Student: The target is a bacterial carrier domain-containing protein: MEETTTTPGRSREQVENWLVNRIAEVAGLSQDAVDIQSPFVDYRLDSAVAVTVTAEFSRWLGRELPITAFWEYPTIQSLAGAVASDGGAAPSGI

The starting nanobody, numbered sequentially along its chain, is: QVQLQESGGGLVQAGGSLRLSCAASGNISSSATMGWYRQAPGKERELVAGIMSARFILYADSVKGRFTISRDNAKNTVYLQMNSLKPEDTAVYYCAVVQPARGSGHGVERYWGQGTQVTVSS

Modelled complex:
Amino acid sequence: MEETTTTPGRSREQVENWLVNRIAEVAGLSQDAVDIQSPFVDYRLDSAVAVTVTAEFSRWLGRELPITAFWEYPTIQSLAGAVASDGGAAPSGI
Amino acid sequence: QVQLQESGGGLVQAGGSLRLSCAASGNISSSATMGWYRQAPGKERELVAGIMSARFILYADSVKGRFTISRDNAKNTVYLQMNSLKPEDTAVYYCAVVQPARGSGHGVERYWGQGTQVTVSS
């Protein structure tokens, strides 16, 4: 069943899964090797990759995110918590 | 916990330079990111520059090409070299450390310095 009637955004699990998938791809890892609690710095991302991922992430979310989001929320888990709609408590950050 | 000690602020003429330093001590994660924020009167605090690693450095557009962030990992010290200063760079500059709060599960730890005033006269 794919009927979604209400949410304008993505759930925390959807965001976590998207980030796991994309980080695994750019880091050359299997998805099983991506730990949502590990800091982004551990994946050896550079600024050029981060710009690309940010643009793709923003497009998928439907809103512009600054690259500074990876700075202020340094793990997949923390970033997903900050941007997900189903948390309702995603405060100001992004 | 983390303690931050800032230095290097002051009054400078437009076109001049300043170098800010921030020494961090305490339980700093190897995954911590360090950086500088600023807040001008009547404005919101904004990120100026951040350094996650030697290959992952961020600058606000307004300072790109004029400011350079660097980090001395042996001293846990971050520097902000500010060149070609303009009156609109006038603000209180805050050092920041952000690291995962792994022991608490989901959060992040954010630490701020007391701030150092930078005033650029025209």

Tutor: Every structure and outcome here is a computed prediction, not a laboratory measurement.

Student: What does Ser31Asp/Val108Thr do? Ser31 in CDR1 rests on the target's Pro39, and Val108 in CDR3 on its Pro74.

Tutor: Predicted affinity falls, so the parent sequence stays. No reliable pose emerges, but greater polarity may suit these nonpolar proline rings poorly.

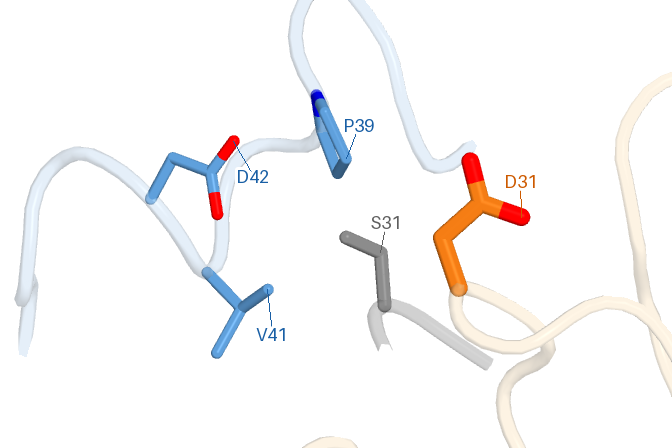
Ser31Asp near Pro39, Val41 and Asp42, with the old side chain gray, the new one orange and target residues blue. Only one of the repeated predictions is pictured each time, with dashes for its possible hydrogen bonds; a bond that most other predictions lack is treated as absent in the text.

Student: And Ile57Val/Leu58Ser in CDR2? Ile57's backbone hydrogen-bonds to target Ser47, while Leu58 lies against target Ile67.

Tutor: This variant is a poorer predicted binder, with no dependable pose. Valine keeps the same backbone, so I suspect the loss of leucine's hydrophobic surface.

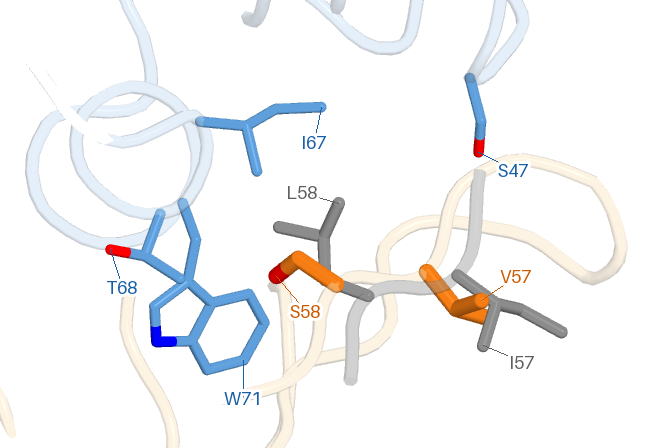
Ile57Val/Leu58Ser with target Ser47, Ile67, Thr68 and Trp71.

Student: What about Thr33Trp/Arg55Gly/Leu58Asn? On the target, CDR1's Thr33 touches Trp71, CDR2's Arg55 forms a salt bridge with Asp46 and backbone hydrogen bonds with Ser47, and Leu58 meets Ile67.

Tutor: Predicted binding is reduced, and the placement is uncertain. Crowding at 33, the missing charge at 55 or polarity at 58 could each contribute.

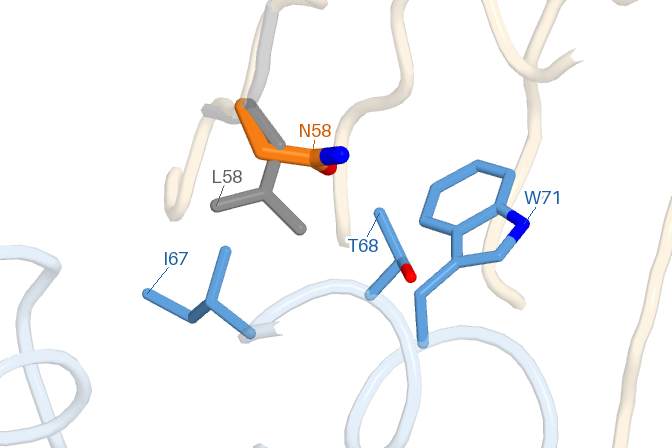
Leu58Asn, laid onto the parent's pose, near target Ile67, Thr68 and Trp71.

Student: How does Pro100Val/Gly105Thr in CDR3 fare? Pro100 contacts the target's Pro39, Pro74 and Thr75, and Gly105 grazes its Gln37 and Gln77.

Tutor: It is predicted to boost binding and becomes the parent sequence. Val100 keeps only Pro39 and Thr105 has no stable partner, but the binder's Phe56 gains target Leu45 and Asp46. Removing proline's constraint may let the binder settle differently, though neither substitution is tested alone.

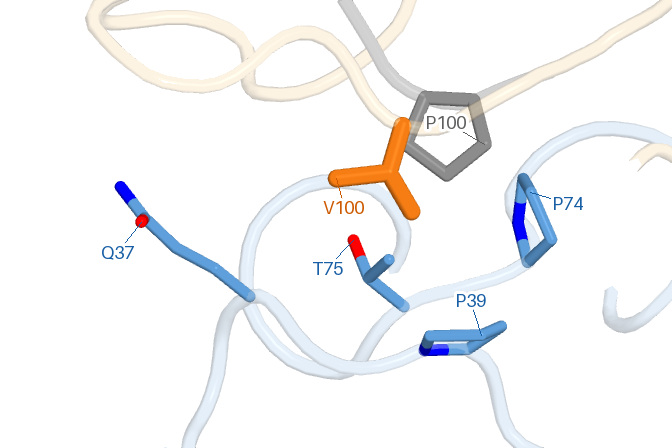
Pro100Val beside target Gln37, Pro39, Pro74 and Thr75.

Student: Next is Leu58Met/Ser104Arg/Thr105His. Leu58 now touches target Ile67 and Thr68, while the two CDR3 residues make no lasting contact.

Tutor: Predicted affinity rises, and all three are carried forward. Met58 reaches target Thr68 and Trp71, perhaps because its flexible, nonpolar chain fits this helical surface. Arg104 and His105 remain unengaged. Ser31, Phe56 and Val100 gain the target's Asp42, Ile67 and Thr75, respectively, although Arg55's salt bridge lapses. The credit cannot be divided.

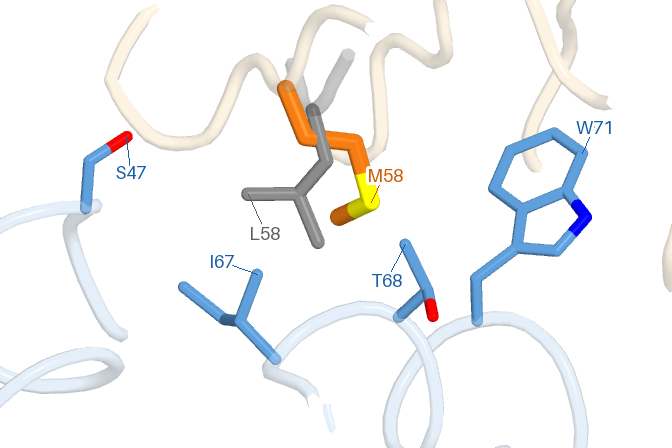
Leu58Met with target Ser47, Ile67, Thr68 and Trp71.

Student: And Ser31Met/Gly50Ala? Ser31 touches target Pro39 and hydrogen-bonds to Asp42, while Gly50 in CDR2 brushes target Trp71.

Tutor: The pair is computed to be unfavorable. Met31 lies against Val41 and Asp42, and Ala50 against Trp71, but the hydrogen bond goes, as does Phe56's contact with target Ser47. The added bulk may disturb a close fit.

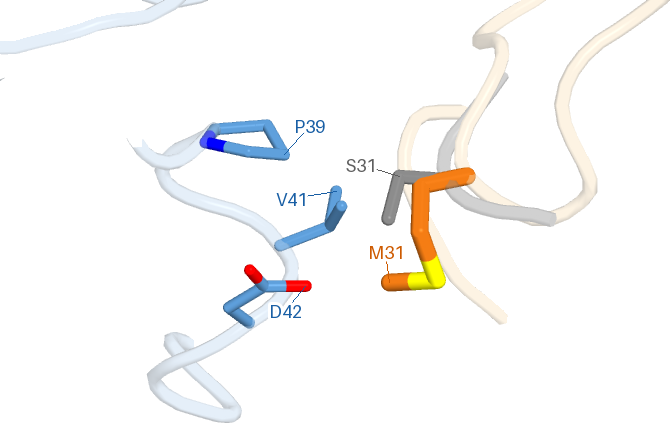
Ser31Met near target Pro39, Val41 and Asp42.

Student: What of Phe56Met/Arg104Leu/His105Gly? Phe56 in CDR2 covers the target's Asp46, Ser47, Ala50 and Ile67, and the others have no steady partner.

Tutor: Predicted binding is reduced. Met56 only skims the area, and positions 104 and 105 stay unengaged. A flat ring probably fills this site better than a narrow chain.

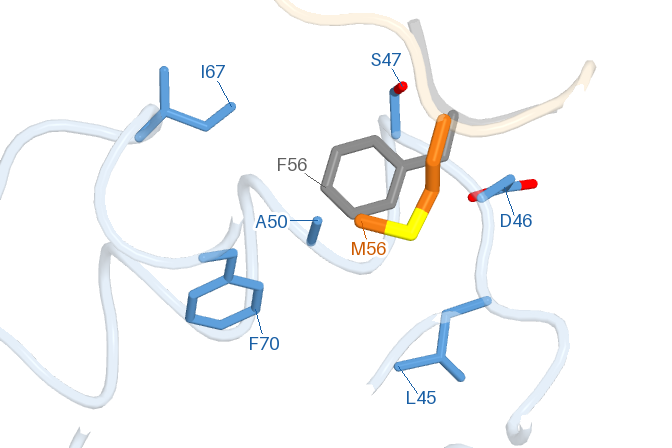
Phe56Met among target Leu45, Asp46, Ser47, Ala50, Ile67 and Phe70.

Student: And Ile51Leu/Arg104Gln? Ile51 in CDR2 hardly reaches target Trp71, and Arg104 holds nothing consistently.

Tutor: Predicted affinity falls. The contacts are essentially unchanged and don't explain why.

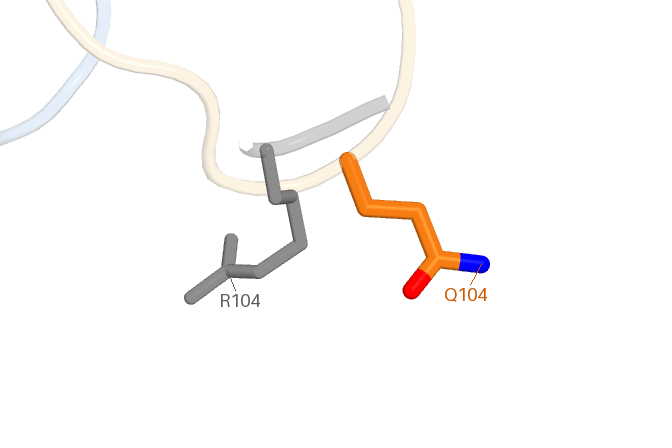
Arg104Gln, with the old binder laid onto the new pose and no target residue close enough to draw.

Student: How about Arg55Gln/Arg104Asn? Arg55 lies against target Asp46 and makes backbone hydrogen bonds with Ser47, while Arg104 is free.

Tutor: This is a poorer predicted binder. Gln55 preserves those contacts and Asn104 makes none, but Phe56 loses target Ile67. Removing positive charge may weaken attraction to this acidic target.

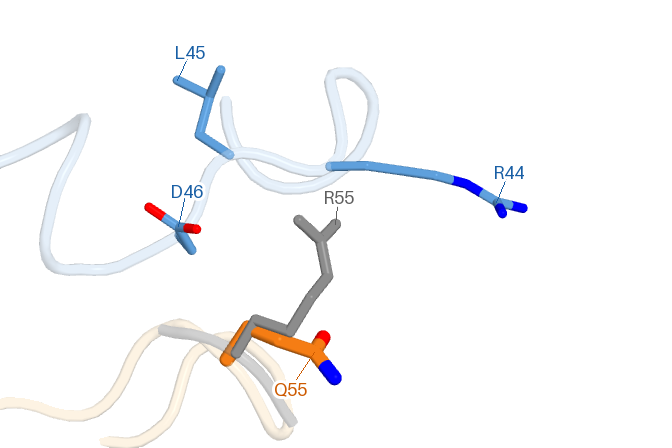
Arg55Gln near target Arg44, Leu45 and Asp46.

Student: What happens with Arg55Ala/His105Gly, given Arg55's hold on target Asp46 and Ser47 and His105's lack of a partner?

Tutor: It is predicted to diminish binding. Ala55 only grazes Ser47, Gly105 just reaches target Gln37, and Ser31 and Phe56 lose target Asp42 and Ile67. Arginine's side chain may help position the neighboring backbone.

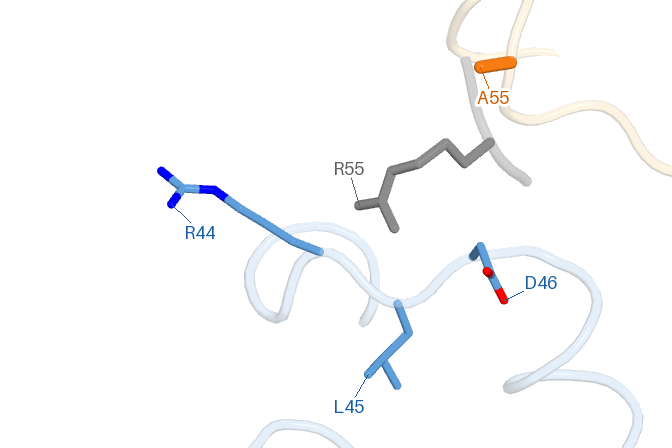
Arg55Ala with target Arg44, Leu45 and Asp46.

Student: And Ser31Thr/Arg55Asp/Arg102Ser? On the target, Ser31 meets Pro39 and Asp42, Arg55 meets Asp46 and Ser47, and CDR3's Arg102 hydrogen-bonds to Gln37's backbone.

Tutor: The combination is computed to be unfavorable. Thr31 touches Pro39 and Val41 without the hydrogen bond, and Ser102 lets go. Asp55 keeps arginine's contacts but puts a negative charge beside Asp46, which is probably repulsive.

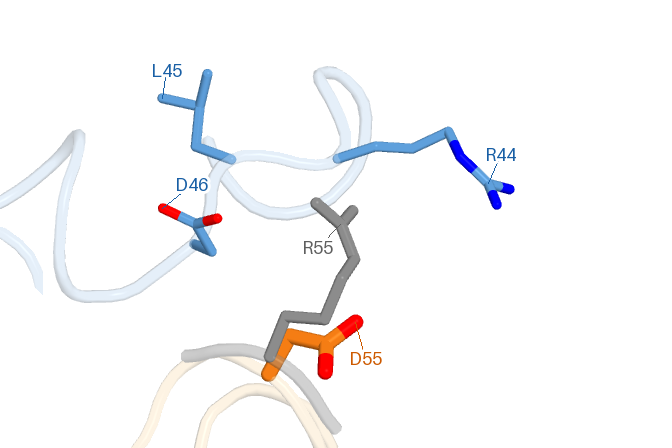
Arg55Asp beside target Arg44, Leu45 and Asp46.

Student: What about Met52Val/Arg55Ser in CDR2? Met52 rests on target Trp71, and Arg55 on Asp46 and Ser47.

Tutor: Predicted affinity falls. Val52 touches target Val41 instead, and Ser55 keeps the Ser47 bonds but loses Asp46. Phe56 trades target Ile67 for Trp71, while the binder's Val98 loses Trp71. Both replacements may be too short for the original partners.

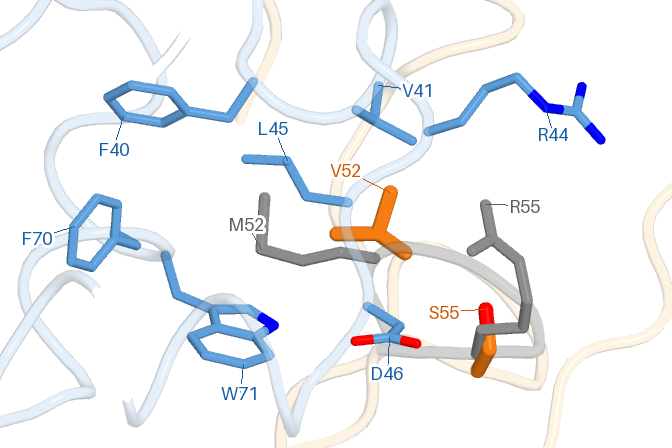
Met52Val/Arg55Ser with target Phe40, Val41, Asp46 and Trp71.

Student: And Arg55Glu/Phe56Tyr/His105Tyr? Arg55 and Phe56 together cover target Asp46, Ser47, Ala50 and Ile67, while His105 is free.

Tutor: Predicted binding is reduced, and the pose shifts. Tyr56 moves to target Trp71, and neither Glu55 nor Tyr105 finds a stable partner. Repulsion from Asp46 or the extra hydroxyl at 56 could displace CDR2.

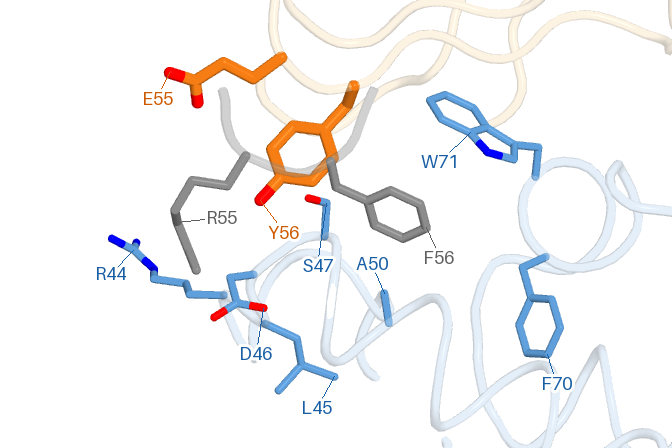
Arg55Glu/Phe56Tyr with target Asp46, Ser47, Ala50 and Trp71.

Student: How does Phe56Tyr/Arg102Tyr/Arg104Pro compare? Phe56 spans that same patch, Arg102 bonds to target Gln37, and Arg104 is unengaged.

Tutor: It is a poorer predicted binder. Tyr56 touches target Val41 and Leu45 and hydrogen-bonds to Leu45's backbone, but Arg55 loses Asp46 and part of its bonding to Ser47. Tyr102 and Pro104 hold nothing. The new bond may come at the expense of CDR2's fit.

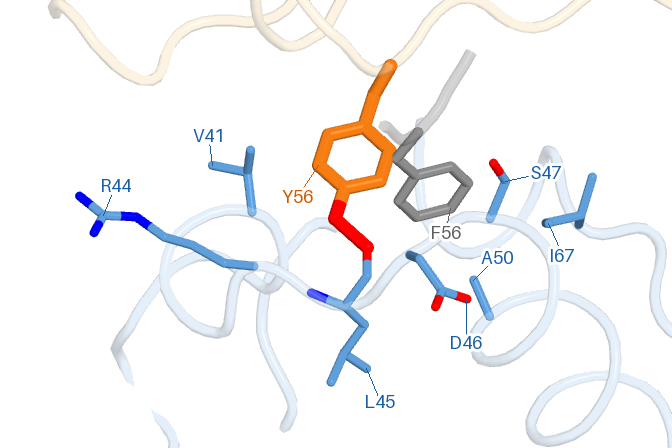
Phe56Tyr among target Val41, Leu45, Asp46, Ser47, Ala50 and Ile67.

Student: And Arg55Tyr/Phe56Met, replacing both residues on the target's Asp46, Ser47, Ala50 and Ile67?

Tutor: That is predicted to diminish binding. Tyr55 turns to target Arg44 and Leu45, abandoning Ser47, and Met56 keeps only Ala50. Met58 also loses target Trp71. A ring at 55 apparently cannot stand in for one at 56.

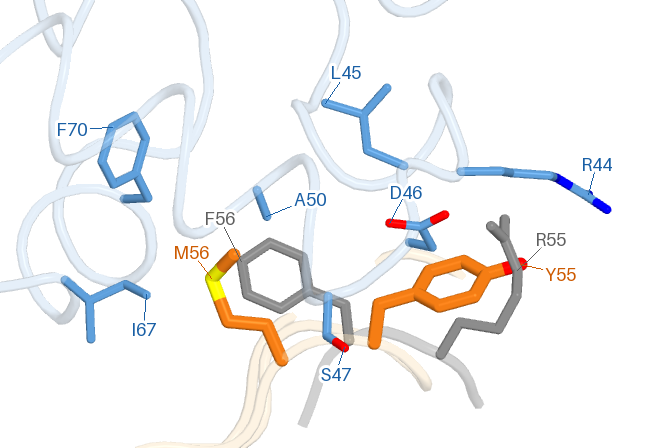
Arg55Tyr/Phe56Met with target Arg44, Leu45, Asp46, Ser47 and Ala50.

Student: What does Thr33Asn/Ala54Pro do? Thr33 leans on target Trp71, and Ala54 in CDR2 has no lasting contact.

Tutor: Predicted binding is improved, making this the parent sequence. Asn33 still leans on Trp71 and now hydrogen-bonds to its backbone. The binder's Met34 adds a backbone hydrogen bond to Trp71, and Arg55's salt bridge returns, though Ser31, Phe56 and Val100 each give up a contact. Pro54 has no partner but may stiffen CDR2, so either substitution could matter.

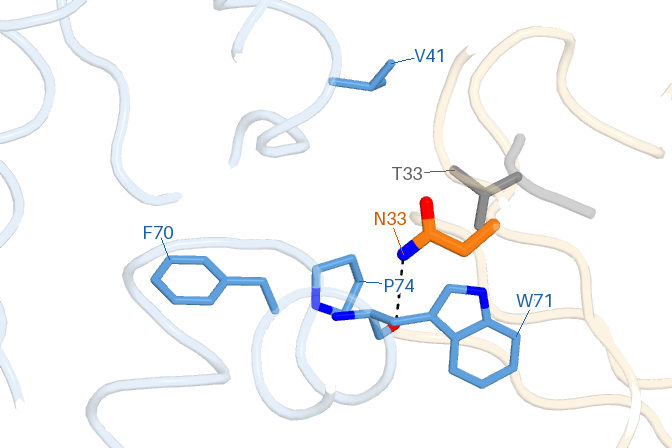
Thr33Asn with target Val41, Phe70, Trp71 and Pro74.

Student: And Gly35Lys/Phe56Trp/Arg110Lys? On the target, CDR1's Gly35 grazes Trp71, Phe56 covers Leu45, Asp46, Ala50 and Ile67, and CDR3's Arg110 hydrogen-bonds to Glu72's backbone.

Tutor: Predicted affinity falls sharply, leaving no trustworthy pose. Lys35 may crowd Trp71, Trp56 may be too large, and Lys110 may not reproduce arginine's bond.

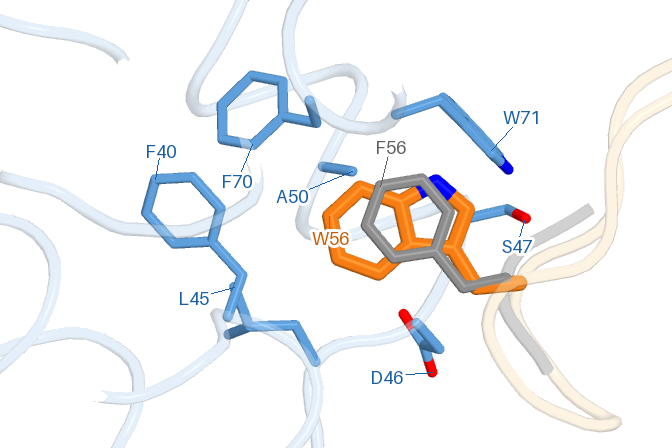
Phe56Trp among target Leu45, Asp46, Ser47, Ala50 and Trp71.

Student: What about Ile28Val/Ser31Thr in CDR1? Ile28 has no steady partner, and Ser31 now only brushes target Pro39, Val41 and Asp42.

Tutor: Predicted binding is essentially unchanged, so the parent sequence stays. Thr31 rests on Val41 and Val28 remains free. This edge seems to tolerate conservative changes.

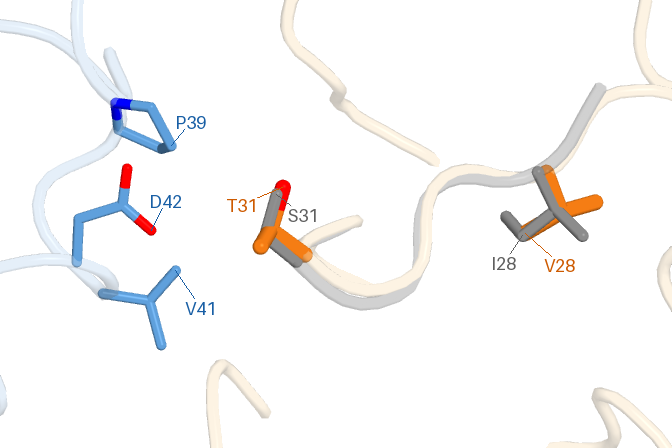
Ile28Val/Ser31Thr with target Pro39, Val41 and Asp42.

Student: Which design is best overall?

Tutor: The one carrying Thr33Asn/Ala54Pro/Leu58Met/Pro100Val/Ser104Arg/Gly105His. It is a far better predicted binder than the start, with a moderately confident interface: QVQLQESGGGLVQAGGSLRLSCAASGNISSSANMGWYRQAPGKERELVAGIMSPRFIMYADSVKGRFTISRDNAKNTVYLQMNSLKPEDTAVYYCAVVQVARGRHHGVERYWGQGTQVTVSS

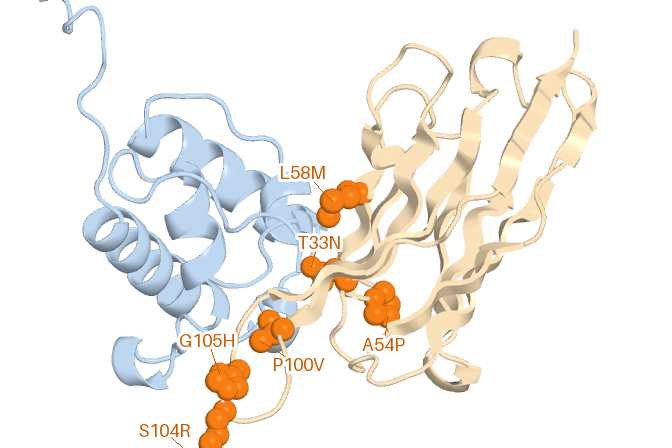
The final complex, with the target pale blue, the binder pale orange and side chains that differ from the start as orange spheres.

Student: So what does this target want from a binder?

Tutor: The predictions favor surrounding its Trp71 with nonpolar surface from the binder's Met52, Met58, Val98 and framework Tyr37 and Leu47, plus hydrogen bonds from Asn33 and Met34's backbone. At its Asp46 and Ser47, they favor arginine at 55 and backbone bonding from 55 and 57, with phenylalanine at 56 reaching Ala50 and Ile67. In CDR3, they favor valines at 100 and 108 against its Pro39 and Pro74, and Arg110 bonding to Glu72's backbone.

They disfavor acidic or short residues at 55, methionine, tyrosine or tryptophan at 56, small polar residues at 58, and bulk at 33 or 35. Every variant replacing Arg104 is also a poorer predicted binder, for reasons the contacts don't show. Since the substitutions always come in groups, each single-position preference remains an inference.